The target is the (S)-ureidoglycine aminohydrolase cupin domain-containing protein from Burkholderiales.

Target sequence: MSIQKLESSSVAPTHTLPDWGAVGLPLGEPVCQLRGQKMVLPLNNQPEVGLWECSPGRFRRQVVSAETMHVLSGDAVFTPDGGAPVALCQGDVYFFPANTTGEWEIRSTMRKVYVLFKQD

Starting nanobody, numbered sequentially along its chain: QVQLQESGGGLVQAGGSLRLSCAASGSLVSKLEMDWDRQAPGKQRELVATITSKGFTQYADSVKGRFTISRDNAKNTVYLQMNSLKPEDTAVYYCNADDRGGYLGLDDYWGQGTQVTVSS

Here is the predicted structure of the unmutated complex.
């Protein structure tokens, strides 16, 4: 196993990130557009680690896996179904338990490093 | 809802080529990120190549320049062209579908694997 790197993750210009398309469940306009790049790891596909960037807008979270995220830039609010809004701020790390459902509001283009835990 | 079937493995001499196919069922496969992973005896499974729904590709360092992942959405098929094969490429190769774009809210889907054996 060798050490792997996501180059320039915090500073890479948006247009250099692979296009991942629109979010799956947009809530009106503008429709969030995703860019990102997962790390290609010599691991059992677990956990998945990568870079994710999302343009402003609102959408429903569809990820069912537990997720740790480190916000590199931008800001957003996540409102869990039945819960109080949670502000996501640059520099902070958040853990979303498996099966967390709710709505994202991306207020300024948000970039995060994420770790997905795809199984129990 | 998504079923994957790998084919195209076999025995090949070092320096040779093989093309793996991953046939997918389900009308929404074109919206998924598709991966090839491999597992050699006594080794952990590793991600080999990935292709996003928009066609962006990434490769493990050990295969860059030798392997090419591609997709044909009209046929619901993903390919791995493997050139300049080495004995170290001997493994079971697995196809994987990842709905990280969020459209279907799906867990990962795996095929049953196809054996590639590269003789020295």
């Amino acid at each position: 196993m060798s050490i792997q790197k996501l180059e320039s993750s915090s500073v890479a210009p948006t247009h250099t990130l692979p296009d991942w398309g629109a979010v799956g469940l947009p809530l009106g306009e503008p429709v969030c557009q995703l860019r990102g790049q997962k790390m290609v790891l010599p691991l059992n596909n677990q956990p998945e680690v990568g870079l994710w960037e999302c343009s402003p807008g609102r959408f429903r979270r569809q990820v069912v896996s537990a997720e740790t995220m480190h916000v590199l830039s931008g800001d957003a609010v996540f409102t869990p179904d039945g819960g109080a809004p949670v502000a996501l701020c640059q520099g902070d790390v958040y853990f979303f338990p498996a099966n967390t459902t709710g709505e994202w509001e991306i207020r300024s283009t948000m970039r995060k490093v994420y770790v997905l835990f795809k199984q129990d | 809802q998504v079923q994957l079937q790998e084919s195209g493995g076999g025995l090949v001499q070092a320096g040779g080529s093989l093309r793996l196919s991953c046939a997918a069922s389900g009308s929404l496969v074109s919206k998924l990120e598709m991966d090839w992973d491999r597992q050699a005896p006594g080794k952990q499974r590793e991600l080999v190549a990935t292709i996003t729904s928009k066609g962006f590709t990434q490769y493990a360092d050990s295969v860059k320049g030798r392997f090419t992942i591609s997709r044909d959405n009209a046929k619901n098929t993903v390919y791995l062209q493997m050139n300049s094969l080495k004995p170290e490429d001997t493994a079971v190769y697995y196809c994987n579908a990842d709905d990280r774009g969020g459209y279907l809210g799906l867990d990962d889907y795996w095929g049953q694997g196809t054996q590639v054996t590269v003789s020295s």

Every complex described here is a computer model, and every binding outcome is a prediction, not a measurement.

## Variant 1: position 104

Problem: The starting nanobody is the working design. What does Leu104His do in its CDR3 loop?

Solution: Predicted binding is about the same, so the mutation is not kept. Leu104 has no steady contact, whereas histidine hydrogen-bonds to the backbone of target Trp20. Binder Tyr103 also gains contacts, but binder Arg45 and Arg100 lose some packing, which may cancel the benefit.

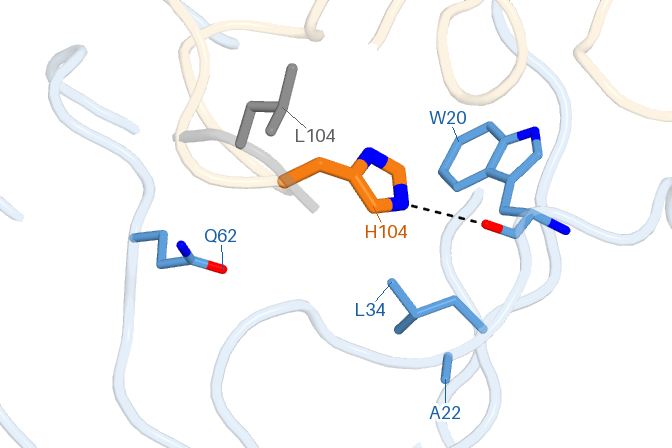
Leu104His near target Trp20, Ala22 and Gln62, with the old side chain in gray, the new in orange and target residues in blue. Only one of the repeated predictions is pictured each time, with dashes for its possible hydrogen bonds; the text goes by what most predictions agree on, which may be fewer bonds.

## Variant 2: position 56

Problem: How does Phe56His fare in CDR2?

Solution: It is predicted to weaken binding and is dropped. Phe56 packs against Pro18 in a target loop, and with histidine the model finds no reliable pose. The smaller, more polar ring probably suits proline's nonpolar surface less well.

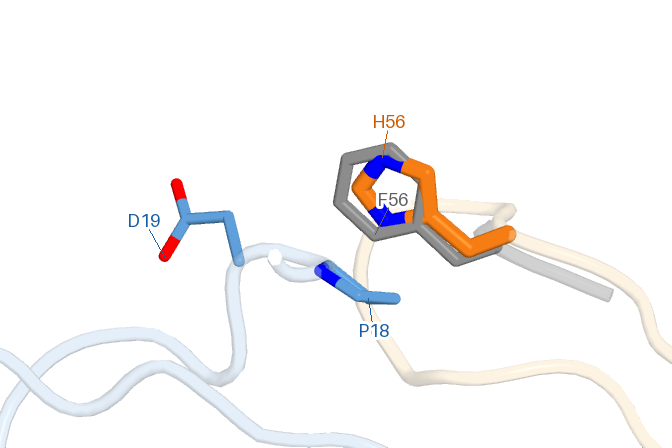
Phe56His beside target Pro18 and Asp19.

## Variant 3: positions 56, 102 and 103

Problem: What follows from Phe56Gly in CDR2 with Gly102Tyr and Tyr103Gln in CDR3?

Solution: The result is a predicted loss, and the working design stands. Glycine removes the ring that rests on target Pro18. Tyrosine adds bulk where the Gly102 backbone bonds to target Gln62, while the replaced Tyr103 only grazes the target. No dependable pose emerges, and the blame cannot be divided.

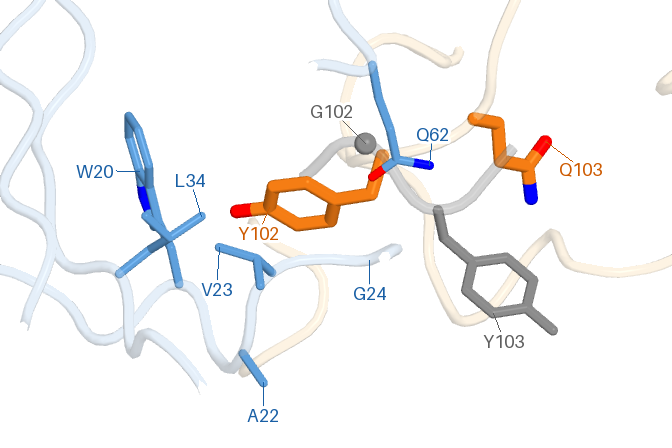
Gly102Tyr and Tyr103Gln near target Trp20, Gly24 and Gln62.

## Variant 4: positions 54, 98 and 100

Problem: What happens with Lys54Ser in CDR2 plus Asp98Leu and Arg100Asn in CDR3?

Solution: Predicted binding is stronger, and this becomes the working design. Ser54 keeps lysine's packing on target Asp19 and adds a hydrogen bond to its backbone. Leu98 gives up salt bridges to target Lys38 and Lys118 but escapes the like charge of target Glu48. Asn100 still packs on target Trp20, losing arginine's bonds to target Glu48 and Tyr114 along with its repulsion from Lys38.

The pose shifts, and the binder's Gly101 backbone now bonds to Glu48. Neutral residues may suit this patch of mixed charges, though no mutation can be credited alone.

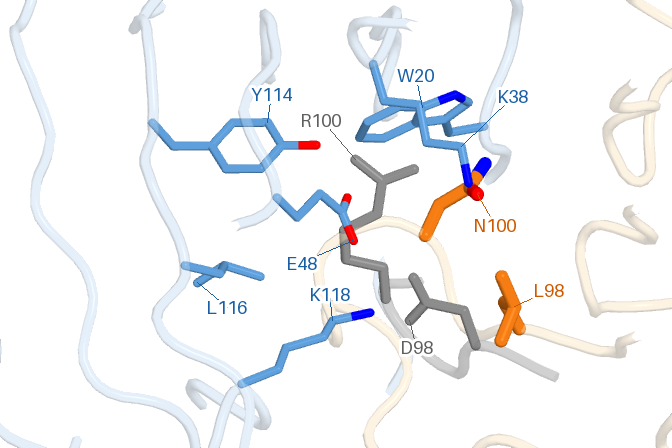
Arg100Asn and Asp98Leu among target Trp20, Lys38, Glu48 and Lys118.

## Variant 5: positions 96, 101 and 103

Problem: How does CDR3 respond to Asn96Thr, Gly101Asp and Tyr103Phe together?

Solution: A large predicted loss rules them out, and the model cannot place the binder with confidence. Asn96 has no steady contact to lose. Aspartate, however, brings negative charge where Gly101 bonds to target Glu48, and phenylalanine lacks the hydroxyl with which Tyr103 can bond to target Glu67 and Lys112. Either could contribute.

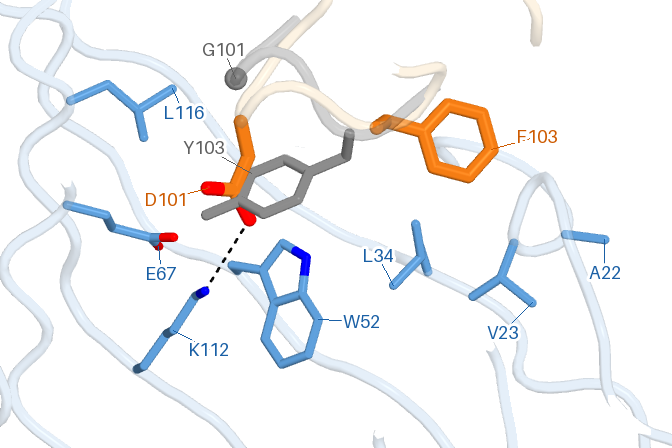
Tyr103Phe and Gly101Asp near target Trp52, Glu67 and Lys112.

## Variant 6: position 102

Problem: What is the effect of Gly102Glu in CDR3?

Solution: The variant is much less likely to bind, by the model, and is discarded. Gly102 only brushes target Gln62, Val63 and Leu116, yet glutamate leaves no reliable pose. The loop may need glycine's small size or backbone flexibility here.

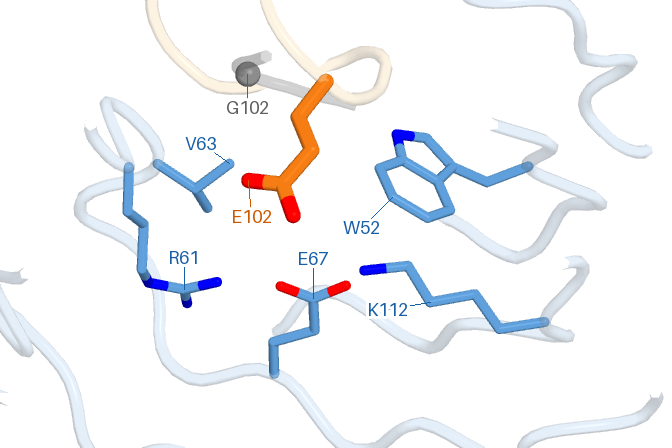
Gly102Glu laid onto the earlier pose, near target Arg61, Val63 and Glu67.

## Variant 7: positions 35, 56 and 58

Problem: What comes of Asp35Glu in CDR1 with Phe56Leu and Gln58Ile in CDR2?

Solution: The set is expected to hurt and is not kept. Glu35 retains the charge but loses the salt bridge to Lys38 on a target strand, suggesting that length matters. Leu56 still packs on target Pro18 but no longer on Gln37. Ile58 loses glutamine's packing on target Val40 and its hydrogen bond to the Lys38 backbone. Each mutation gives something up, so none can be singled out.

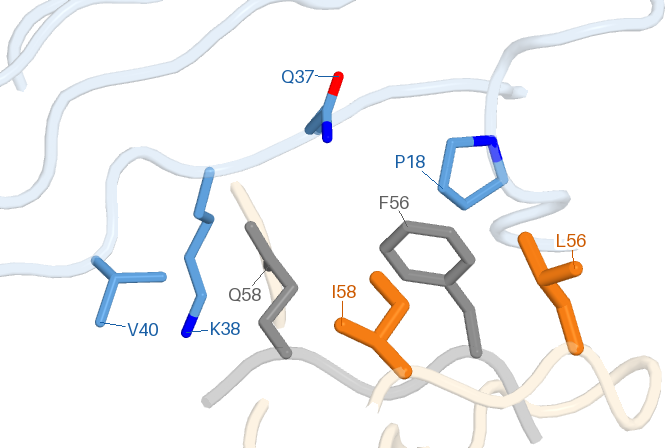
Phe56Leu and Gln58Ile by target Pro18, Gln37, Lys38 and Val40.

## Variant 8: position 100, aspartate

Problem: What does Asn100Asp do in CDR3?

Solution: Predicted binding is far weaker, so asparagine stays. Asn100 packs on target Trp20, but the similarly shaped aspartate yields no trustworthy pose. A negative charge is probably unwelcome against that ring and near target Glu48.

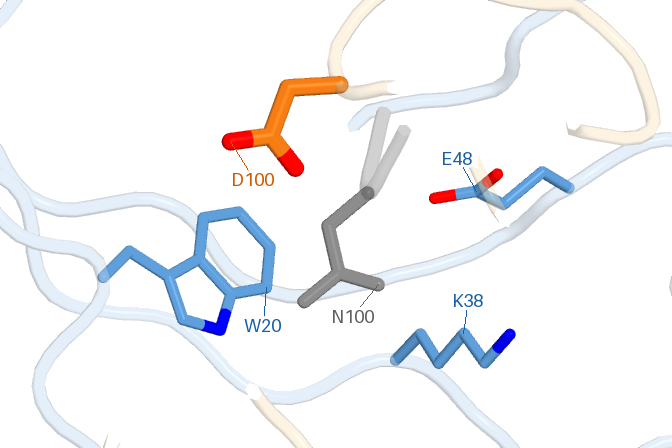
Asn100Asp laid onto the earlier pose, with target Trp20, Lys38 and Glu48.

## Variant 9: position 100, histidine

Problem: And what of Asn100His at the same site?

Solution: This is predicted to strengthen binding greatly, and it joins the working design. Histidine also packs on target Trp20, where a flat, largely uncharged ring may fit better than an amide. The pose shifts: binder Gln58 hydrogen-bonds to target Gln37, binder Leu98 packs on target Lys38, and binder Gly101 trades target Glu48 for a backbone bond with Gly24. Some other CDR3 contacts are lost, so the benefit may lie in the overall reseating.

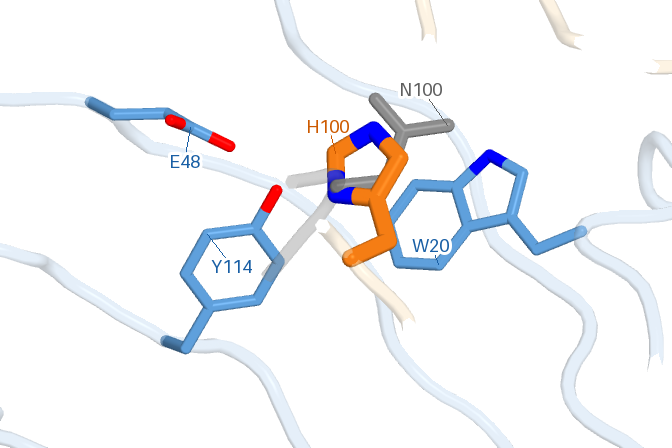
Asn100His with target Trp20, Glu48 and Tyr114, the old binder laid onto the new pose.

## Variant 10: position 56

Problem: How does Phe56Leu fare alone in CDR2?

Solution: It brings a large predicted loss and is dropped. Phe56 packs on target Pro18 and Gln37, while leucine gives no convincing pose. Together with the histidine result, this suggests that the site favors a ring that is both broad and nonpolar.

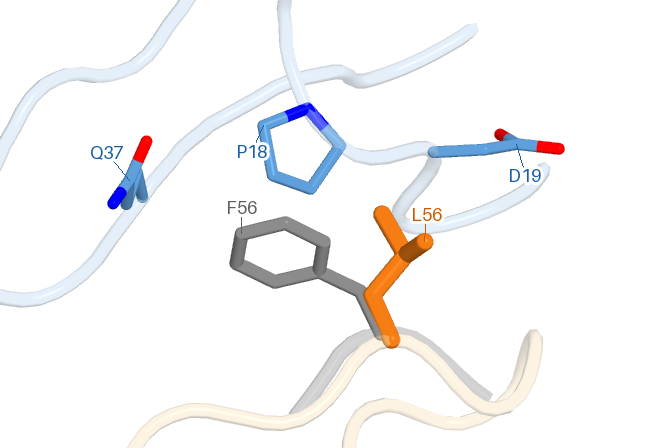
Phe56Leu laid onto the earlier pose, beside target Pro18, Asp19 and Gln37.

## Variant 11: position 54

Problem: What happens when CDR2 takes Ser54Trp?

Solution: By the model, binding becomes much less likely, so serine remains. Tryptophan keeps the packing and backbone hydrogen bond at target Asp19, so local contacts do not explain the result. Binder Leu98 and Trp110 lose their packing on target Lys38 and Asn45, respectively, hinting that the bulk disturbs the wider fit.

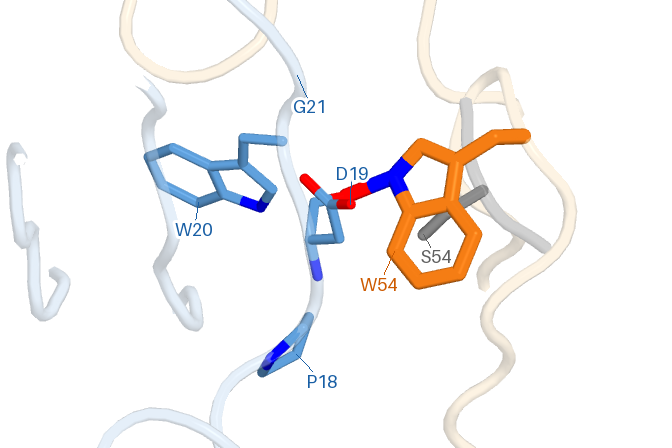
Ser54Trp beside target Pro18, Asp19, Trp20 and Gly21.

## Variant 12: position 52

Problem: Thr52Ser removes a methyl group from CDR2. What follows?

Solution: Predicted binding weakens sharply, and threonine is retained. Either residue makes only glancing contact with target Asp19 and Trp20. Yet binder Gln58 lets go of target Gln37, and binder Leu98 of target Lys38. The branched side chain may help hold the binder's surface in shape.

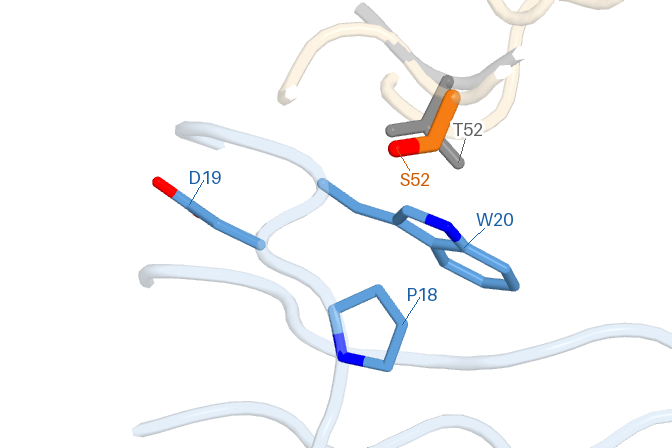
Thr52Ser near target Pro18, Asp19 and Trp20.

## Variant 13: position 102

Problem: Gly102Ala adds a methyl group to CDR3. How does it fare?

Solution: It is expected to hurt badly and is rejected. Glycine's backbone hydrogen bond to target Gln62 disappears, and neighboring Tyr103 loses its hold on target Ala22 and Gly24. Since glutamate also fares poorly here, the loop probably needs a shape that glycine best allows.

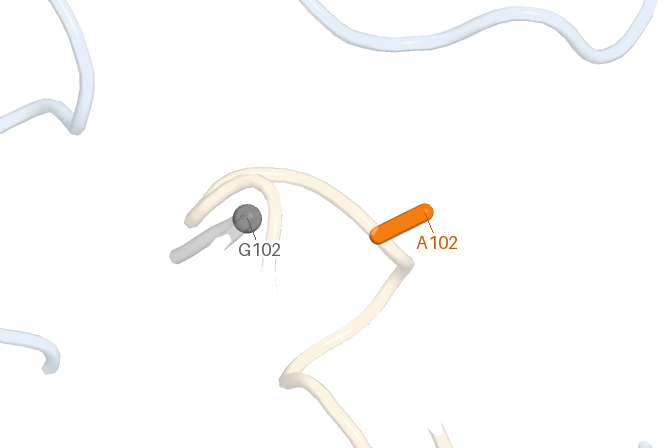
Gly102Ala, with the old binder laid onto the new pose and no target residue close enough to draw.

## Variant 14: position 107

Problem: What is the effect of Asp107Tyr in CDR3?

Solution: The model predicts no real change in binding, and aspartate stays. Asp107 packs on and hydrogen-bonds to the target loop at Val64 and Ser65. Tyrosine instead bonds to target Glu48 and packs on it, Leu116 and Lys118, apparently an even exchange.

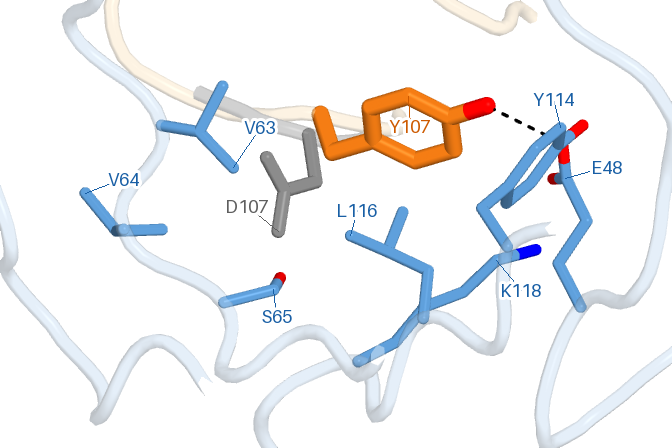
Asp107Tyr among target Glu48, Val64, Ser65, Leu116 and Lys118.

## Variant 15: position 35

Problem: What does Asp35Tyr do in CDR1?

Solution: Predicted binding is much weaker, so the mutation is discarded. Aspartate's salt bridge to target Lys38 gives way to a ring that only skims Lys38 and Asn44, and binder Gln58, Asp107 and Trp110 lose contacts too. A short acidic side chain appears to be an anchor here.

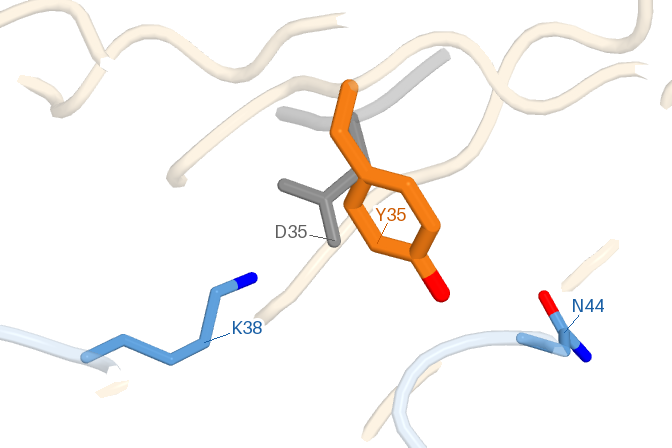
Asp35Tyr near target Lys38 and Asn44.

## Variant 16: position 98

Problem: How does Leu98Ile, a swap of isomers in CDR3, turn out?

Solution: It gives a predicted gain and enters the working design. Both residues pack on target Lys38, but binder Asn96 now hydrogen-bonds to target Asn45, and the binder's Leu104 backbone to target Gln62. Isoleucine branches nearer the backbone, which may steady the loop.

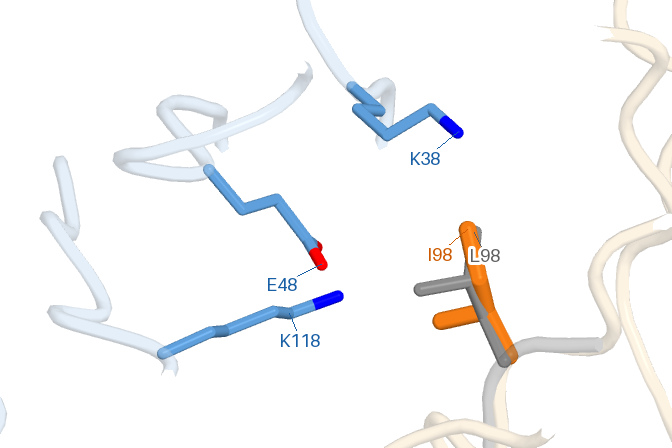
Leu98Ile among target Lys38, Glu48 and Lys118.

## Variant 17: positions 53, 106 and 107

Problem: What results from Ser53Arg in CDR2 with Leu106Ile and Asp107Ser in CDR3?

Solution: The combination is predicted to weaken binding greatly and is not kept. Arg53 turns a marginal contact into a salt bridge with target Asp19, but binder Ser54 loses its hold on that residue. Position 106 stays peripheral, and Ser107 loses aspartate's grip on target Val63, Val64 and Ser65. The losses seem to outweigh the new bridge, though their shares are unknown.

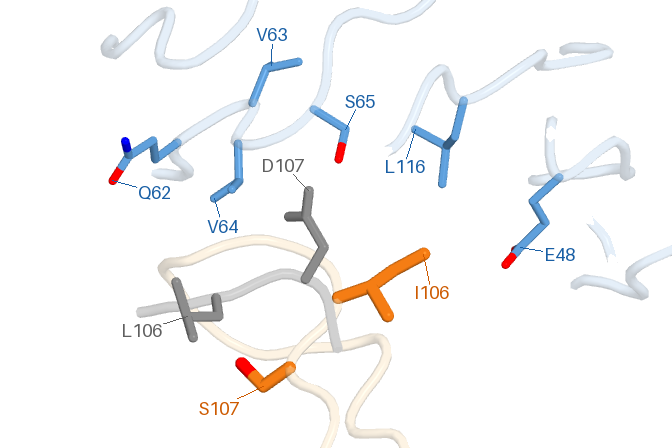
Asp107Ser and Leu106Ile near target Val63, Val64, Ser65 and Leu116.

## Variant 18: positions 53, 103 and 108

Problem: What about Ser53Gly in CDR2 with Tyr103Gly and Asp108Asn in CDR3?

Solution: The outcome is a large predicted loss, leaving the working design unchanged. Ser53 has little contact to lose, but Gly103 forfeits tyrosine's packing on target Val23 and Gly24 and its bond to the Ala22 backbone. Neutral Asn108 loses the salt bridge to target Lys118. The pose shifts and binder Ser54 leaves target Asp19, with no single cause isolated.

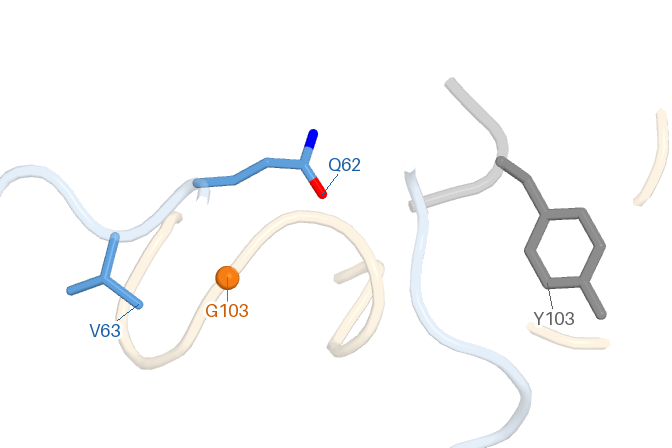
Tyr103Gly near target Gln62 and Val63, the old binder laid onto the new pose.

## What the predictions favor

The best design is variant 16, carrying Lys54Ser, Asp98Ile and Arg100His relative to the start. Its modeled interface is confident, and its predicted binding is far stronger.

Final sequence: QVQLQESGGGLVQAGGSLRLSCAASGSLVSKLEMDWDRQAPGKQRELVATITSSGFTQYADSVKGRFTISRDNAKNTVYLQMNSLKPEDTAVYYCNAIDHGGYLGLDDYWGQGTQVTVSS

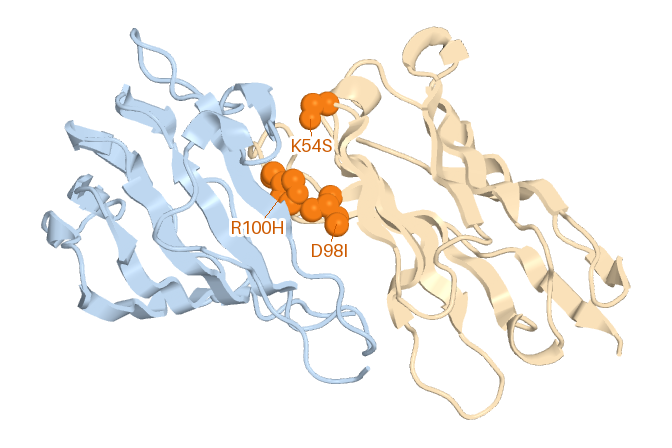
The final complex, with the target pale blue, the binder pale orange and side chains that differ from the start as orange spheres.

Around target Lys38, the predictions favor acidic binder residues Glu33 and Asp35, branched nonpolar Ile98, and polar Gln58 bonding along the strand. At target Pro18 to Trp20, they favor the rings of binder Phe56 and His100, with a small Ser54 and a supporting Thr52. The binder's framework residues Arg45 to Leu47 meet the target loop from Val40 to Asn44.

In CDR3, the modeled interface relies on Gly102 at target Gln62, Tyr103 along target Ala22 to Gly24, and Asp108 paired with target Lys118, although the last two are mutated only in combinations. Position 107 accepts aspartate or tyrosine through different contacts.

The predictions argue against negative charge at binder position 100, a side chain at 102, tyrosine at 35, tryptophan at 54, and trimming Thr52 or Phe56.